Target, a bacterial PRC-barrel domain-containing protein (residues unprefixed): MRFCEFQDKEVINACDCCKLGYVVDLIIDECSGCIEAVIVPKCGKFCGLFSDGSEYVIPFKCIKRIGPDIILVEIHEER

Starting antibody Fv (heavy chain H:, light chain L:, each numbered sequentially): VH: QVQLQQSGPELVKPGASVKISCKASGYTFTDNAYNWVKQRPGQGLEWIGRINPKNGNINYSEKFKGKATLTADKSSSTAYMHLSSLTSVDSAVYFCARDLVPRGPGIRMGYWGQGTSVTVSS VL: DILLTQSPAILSVSPGERVSLSCRASQSVGFLLHWYQQRTNGSPRPLIKYKSILVSGIPSRFSGSGSGTDFTLNINSVESEDIADYFCQQGDEYPLTFGAGTKLELK

All structures and binding effects described here were computed by a model, not measured in a laboratory.

## Variant 1: H:Arg98 and L:Tyr94

H:Arg98→His + L:Tyr94→Asn was predicted to weaken binding, so the starting sequence remained the working design. H:Arg98 in CDR-H3 had formed a salt bridge with target Asp52, while L:Tyr94 in CDR-L3 had lain against Arg79 and hydrogen-bonded to its backbone. Neither replacement kept a steady contact, and the antibody shifted. Histidine, shorter and mostly uncharged, was probably a poor substitute beside an aspartate.

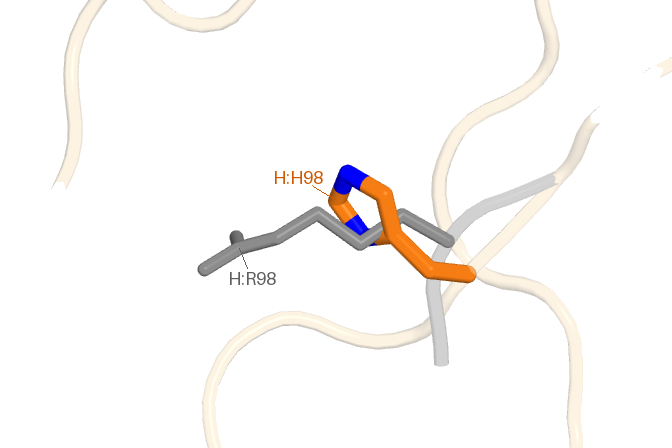
H:Arg98→His with the old binder overlaid on the new pose, old side chain gray and new orange; target residues, blue in close-ups, are too distant to appear. Each close-up shows one of several predicted models, with close polar atoms joined by dashes; the description keeps to bonds found in a majority of the models.

## Variant 2: H:Gly104 and L:Phe31

H:Gly104→Val + L:Phe31→Tyr was predicted to be damaging and was dropped. H:Gly104 in CDR-H3 had only grazed Ile75 and His76, whereas L:Phe31 in CDR-L1 had covered Ile27, Glu36, Ala37 and Val57. The variant could not be placed reliably, leaving its contacts unknown. Valine may have restricted the loop, or the added hydroxyl may have suited that largely nonpolar patch poorly.

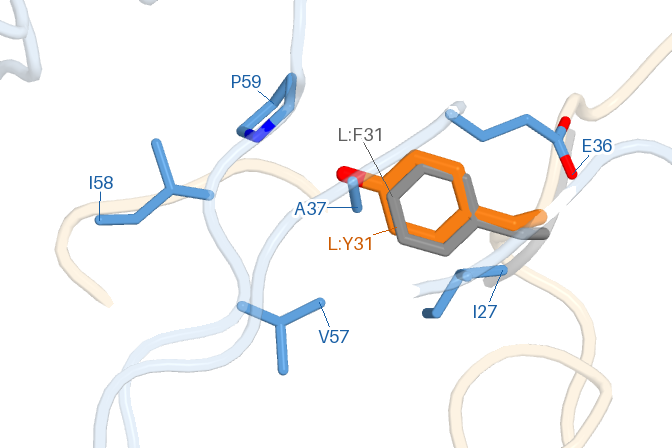
L:Phe31→Tyr with target Ile27, Glu36, Ala37 and Val57.

## Variant 3: L:Phe31 and L:Asp92

L:Phe31→Tyr + L:Asp92→Tyr was predicted to be tolerated, with binding about unchanged, and was not adopted. L:Tyr31 still covered Ile27, Glu36 and Ala37, though not Val57. In CDR-L3, the backbone hydrogen bond from position 92 to Arg79 disappeared, while H:Arg50 and H:Asn52 gained bonds to the Arg79 backbone. Since tyrosine was accommodated at L:31 here, the glycine change became the likelier problem in variant 2.

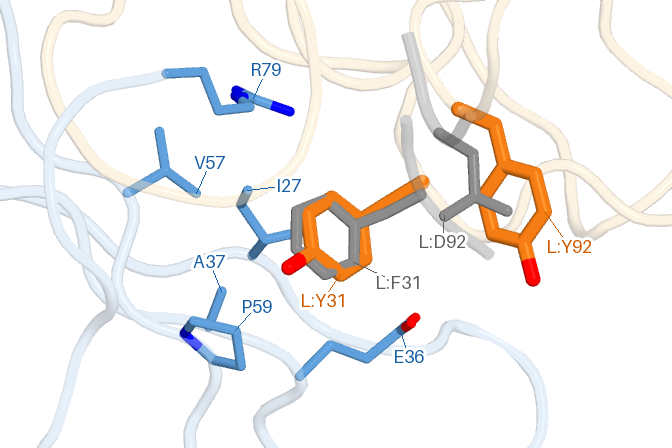
L:Phe31→Tyr + L:Asp92→Tyr with target Ile27, Glu36, Ala37, Val57 and Arg79.

## Variant 4: H:Pro105 and L:Tyr94

H:Pro105→Val + L:Tyr94→Leu was predicted to strengthen binding and became the working design. H:Pro105 in CDR-H3 had rested against Pro59. Valine kept that contact, reached Val57 and formed a backbone-to-backbone hydrogen bond with it. Unlike proline, valine has an amide hydrogen and favors extended conformations, which plausibly helped the loop pair with this target strand. L:Leu94 gave up the tyrosine's hold on Arg79, which H:Asn52 now engaged. The two changes were not tested separately.

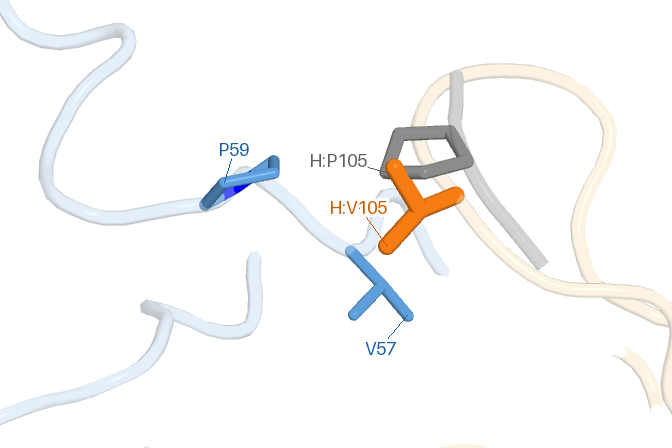
H:Pro105→Val with target Val57 and Pro59.

## Variant 5: H:Tyr27 and H:Gly104

H:Tyr27→Gln + H:Gly104→Ser was predicted to be severely damaging and was discarded. H:Tyr27 in CDR-H1 had lain along Phe50, Ser51 and Asp52, hydrogen-bonding to their backbone, and H:Gly104 had brushed Val57 and Ile75. No dependable complex emerged. Losing the aromatic ring could explain this, but so could replacing the glycine, whose flexibility the loop may have needed here and in variant 2.

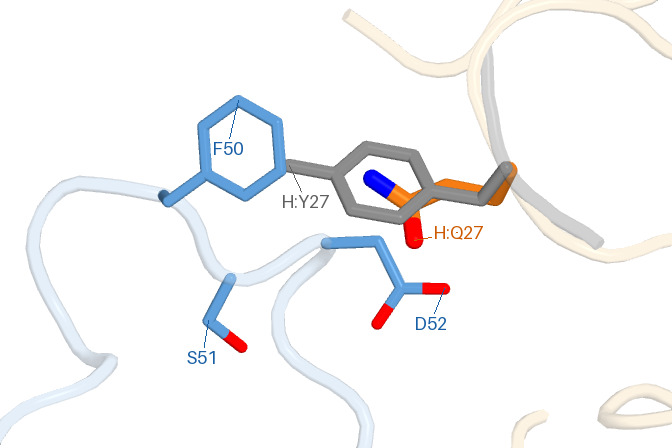
H:Tyr27→Gln overlaid on the earlier design's pose, with target Phe50, Ser51 and Asp52.

## Variant 6: H:Arg103 and L:Gly91

Predicted binding weakened sharply with H:Arg103→Lys + L:Gly91→Leu, and neither change was kept. H:Arg103 in CDR-H3 had formed a salt bridge with Asp16, leaned against Leu20 and Tyr56, and paired its backbone with Val57. L:Gly91 in CDR-L3 had made no lasting target contact. The variant's position on the target was uncertain. Lysine preserves the charge but lacks arginine's reach and flat guanidinium group, while leucine may have crowded the antibody's own loops.

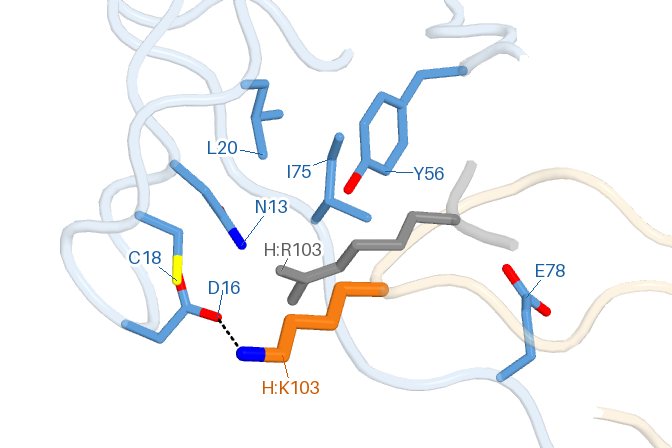
H:Arg103→Lys with target Asp16, Leu20, Tyr56 and Ile75.

## Variant 7: H:Asn32 and H:Pro102

H:Asn32→His + H:Pro102→Thr was predicted to weaken binding greatly and was set aside. H:Asn32 in CDR-H1 lost its hydrogen bond to Ser54, and histidine found no steady partner. H:Pro102 in CDR-H3 had sat against Ser54 and Tyr56, but threonine merely skimmed Glu78. H:Tyr27 also lost contacts with Phe50 and Ser51. A bulkier residue at H:32 and a more polar one at H:102 may together have loosened the grip around Ser54.

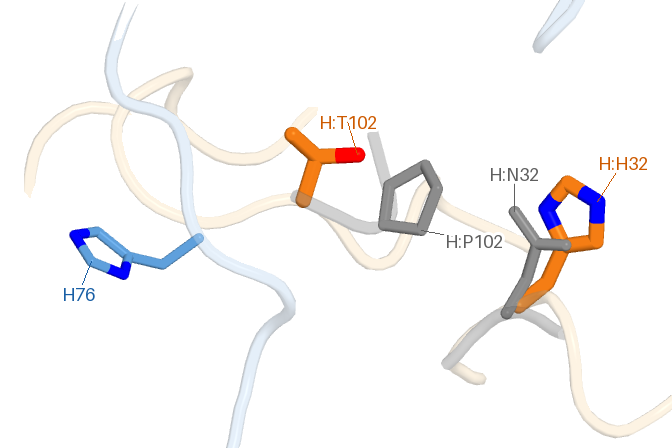
H:Pro102→Thr + H:Asn32→His with the old binder overlaid on the new pose, and target His76.

## Variant 8: H:Arg103 and H:Val105

The pair H:Arg103→Ile + H:Val105→Phe was predicted to be damaging, so the working design stood. Isoleucine touched Tyr56, Ile75 and Glu77, but the Asp16 salt bridge was gone. Phenylalanine kept Pro59 and reached Cys62 while leaving Val57. Both positions lost their backbone hydrogen bonds to Val57, suggesting that new hydrophobic contact could not make up for the charge pair and strand pairing.

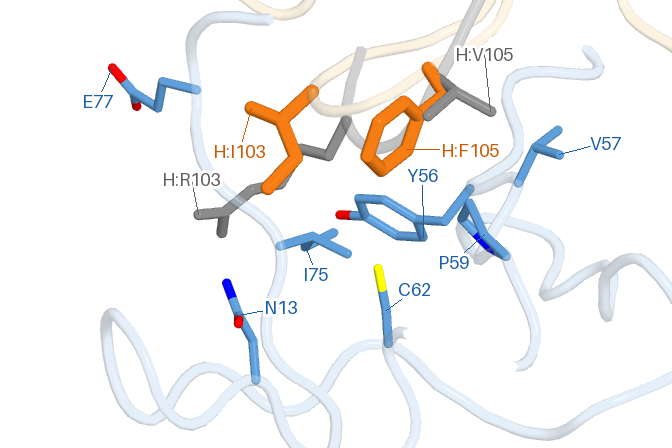
H:Arg103→Ile + H:Val105→Phe with target Tyr56, Val57, Pro59, Cys62, Ile75 and Glu77.

## Variant 9: H:Asn52 and L:Ile53

H:Asn52→Glu + L:Ile53→Met was predicted to be highly damaging and was not retained. H:Asn52 in CDR-H2 had contacted Arg79 and hydrogen-bonded to its backbone, while L:Ile53 in CDR-L2 had made only glancing contact with Ile27 and Ile39. No trustworthy arrangement was found. Glutamate cannot donate a hydrogen bond as asparagine does, and it may have been repelled by Glu77 and Glu78, although methionine could also have contributed.

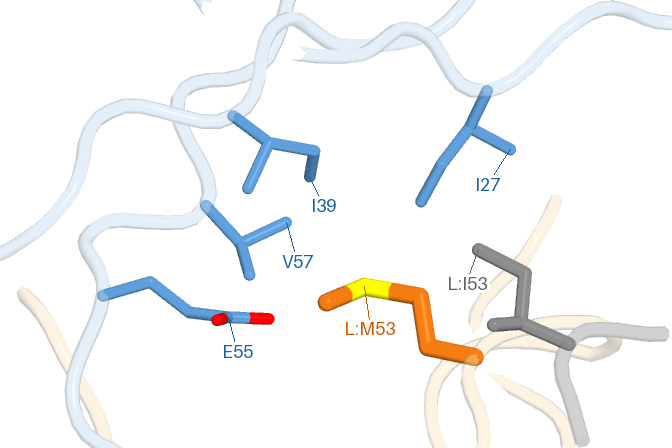
L:Ile53→Met with target Ile27, Ile39, Glu55 and Val57.

## Variant 10: H:Tyr27 and L:Phe31

Binding was predicted to weaken with H:Tyr27→Phe + L:Phe31→Asn, and the variant was dropped. Lacking the hydroxyl, H:Phe27 lost the hydrogen bonds to the backbone of Phe50 through Asp52 and only brushed Asp52. L:Asn31 kept Ile27 and hydrogen-bonded to Glu36, but no longer covered Ala37 or Val57. Together with the tolerated tyrosine in variant 3, this suggested that the patch preferred an aromatic ring, though the cost may have been shared between both changes.

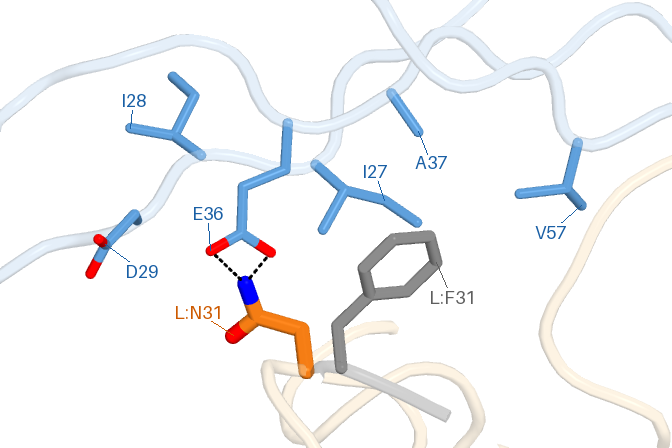
L:Phe31→Asn with target Ile27, Glu36, Ala37 and Val57.

## Variant 11: L:Ile53 and L:Asp92

L:Ile53→Lys + L:Asp92→Leu was predicted to be advantageous, and both changes entered the working design. Where isoleucine had scarcely reached Ile27 and Ile39, lysine lay along Ile27, formed a salt bridge with Asp25 and hydrogen-bonded to the Leu26 backbone. Its long aliphatic stem and charged tip suited a nonpolar surface bordered by an acid. Position L:92 had no steady contact before or after, so lysine was the likelier contributor, although removing a negative charge near an acidic target may also have helped.

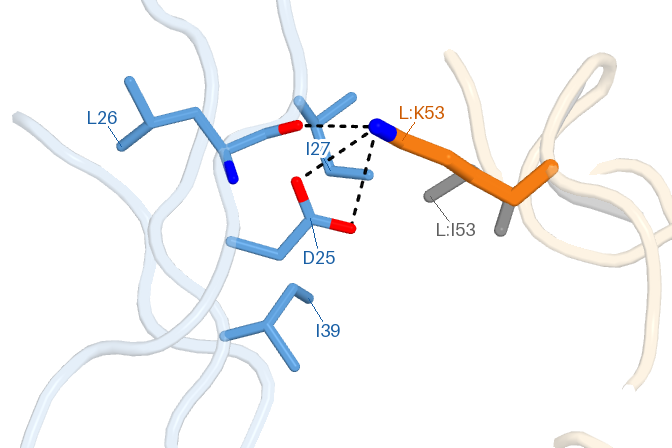
L:Ile53→Lys with target Asp25, Leu26, Ile27 and Ile39.

## Variant 12: H:Leu100 and H:Arg103

H:Leu100→Asp + H:Arg103→Ser was predicted to weaken binding severely and was discarded. At H:100 in CDR-H3, aspartate kept the backbone hydrogen bond with Glu55 but lost leucine's contact with Ser54. H:Ser103 still touched Tyr56, without the Asp16 salt bridge or the backbone bond to Val57. The pair removed a positive charge and added a negative one, probably a poor match for this acidic surface.

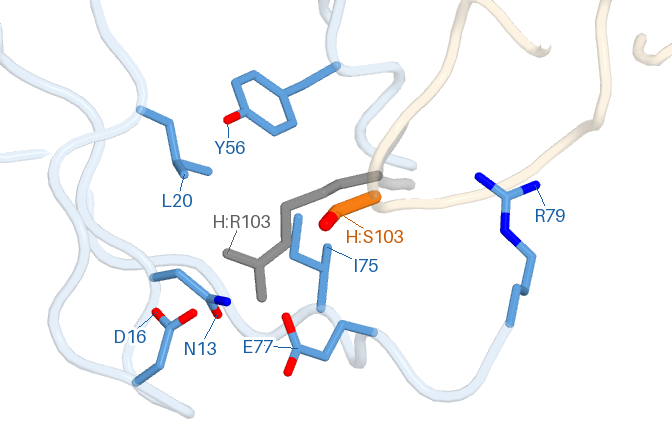
H:Arg103→Ser with target Asp16, Leu20, Tyr56 and Ile75.

## Variant 13: H:Arg98 and L:Tyr50

A large loss of binding was predicted for H:Arg98→Asp + L:Tyr50→Ser, which left the working design unchanged. H:Arg98 had paired with Asp52. L:Tyr50 in CDR-L2 had spread across Ile27, Ile39, Glu55 and Val57 and hydrogen-bonded to Glu55. The model could not settle on a binding mode. Aspartate would be expected to repel Asp52, and serine to leave the hydrophobic patch uncovered, so either could have been responsible.

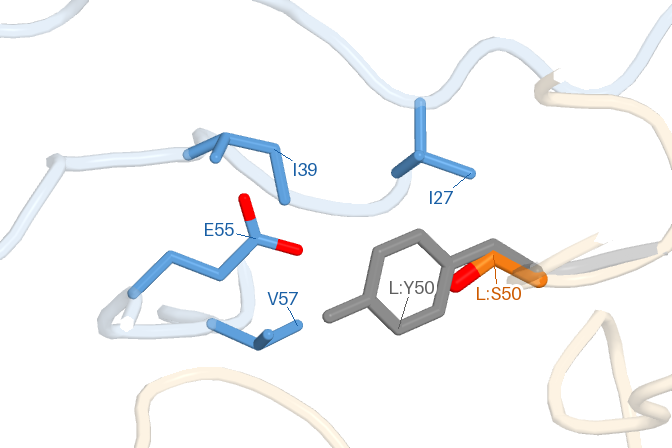
L:Tyr50→Ser overlaid on the earlier design's pose, with target Ile27, Ile39, Glu55 and Val57.

## Variant 14: H:Ile107 and L:Lys53

H:Ile107→Thr + L:Lys53→Asp was predicted to be strongly damaging and was not carried forward. Both residues at H:107 in CDR-H3 only grazed Arg79, though neighboring H:Gly106 lost its hydrogen bond to that residue. L:Asp53 lost the lysine's interactions with Asp25, Leu26 and Ile27 and placed a negative charge beside Asp25. This reversal was the likelier cause, consistent with variant 11.

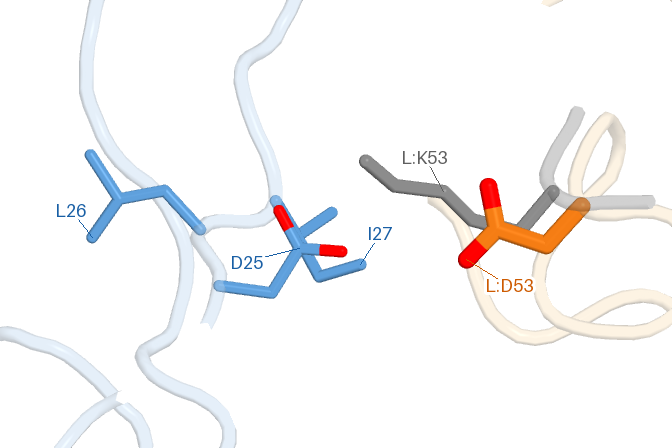
L:Lys53→Asp with target Asp25, Leu26 and Ile27.

## Variant 15: H:Leu100 and H:Pro102

H:Leu100→Gly + H:Pro102→Leu was predicted to strengthen binding and became the working design. Glycine gave up contact with Ser54 but kept the backbone bond with Glu55. H:Leu102 retained proline's contacts with Ser54 and Tyr56, added Lys42 and Glu55, and formed its own backbone hydrogen bond with Glu55. H:Arg98 gained hydrogen bonds to Ser54 and the Asp52 backbone, and H:Arg108 to the Gly53 backbone, while H:Tyr27 slipped off Asp52 and H:Val105 lost its packing against Val57.

Removing proline frees an amide hydrogen, but threonine had offered that too in variant 7. Leucine's larger nonpolar side chain, perhaps given room by the glycine, may have made the difference.

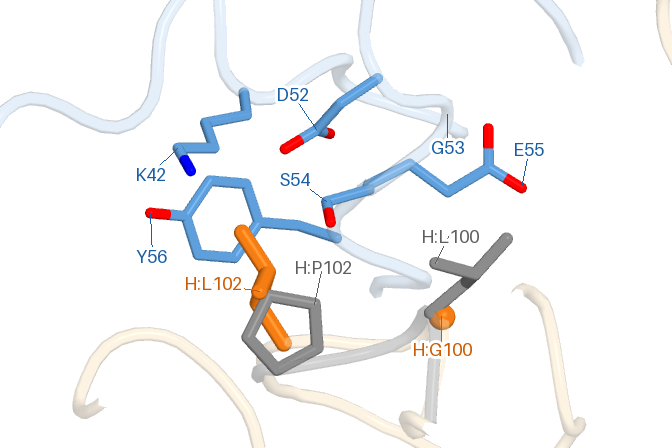
H:Pro102→Leu + H:Leu100→Gly with target Lys42, Asp52, Gly53, Ser54, Glu55 and Tyr56.

## The resulting design

The best design overall carried H:Leu100→Gly + H:Pro102→Leu + H:Pro105→Val + L:Ile53→Lys + L:Asp92→Leu + L:Tyr94→Leu. It was predicted to bind far more strongly than the start, with a confidently modelled interface.

Final sequence: VH: QVQLQQSGPELVKPGASVKISCKASGYTFTDNAYNWVKQRPGQGLEWIGRINPKNGNINYSEKFKGKATLTADKSSSTAYMHLSSLTSVDSAVYFCARDGVLRGVGIRMGYWGQGTSVTVSS VL: DILLTQSPAILSVSPGERVSLSCRASQSVGFLLHWYQQRTNGSPRPLIKYKSKLVSGIPSRFSGSGSGTDFTLNINSVESEDIADYFCQQGLELPLTFGAGTKLELK

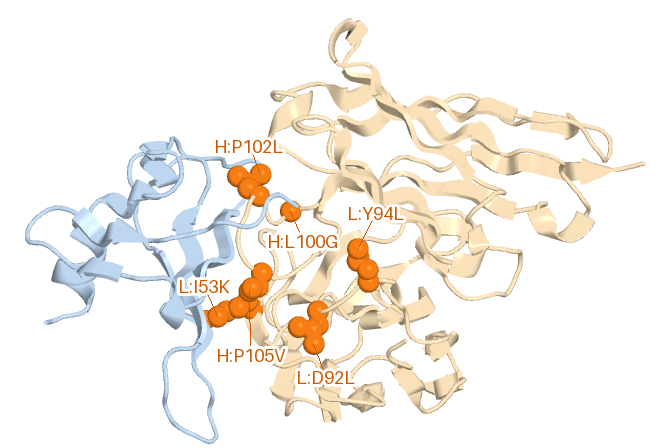
The whole final complex, with the target pale blue, the binder pale orange and side chains that differ from the start as orange spheres.

## What the target wants from a binder

The predictions favored a CDR-H3 that paired its backbone with the target strand at Glu55 and Val57. Glycine at H:100 with leucine at H:102, and valine at H:105, supported this better than the original proline-containing loop. Glycine appeared worth keeping at H:104.

They also favored positive side chains facing the target's acids: H:Arg98 at Asp52, H:Arg103 at Asp16, H:Arg108 and L:Lys49 at Glu55, and L:Lys53 at Asp25. Aromatic rings at L:31 and L:50 covered the patch around Ile27, Ala37, Ile39 and Val57, and asparagines at H:32 and H:52 hydrogen-bonded to Ser54 and the Arg79 backbone. L:92 and L:94 needed no direct target contact.

The predictions argued against new acids at H:52, H:98, H:100 or L:53, small polar replacements for the aromatics, and any of the tested substitutes for H:Arg103, even lysine. Acids remained suitable opposite basic residues, as with H:Asp31 at Lys42 and H:Asp99 at Arg79. Because every variant combined two changes, these preferences for individual positions are inferences.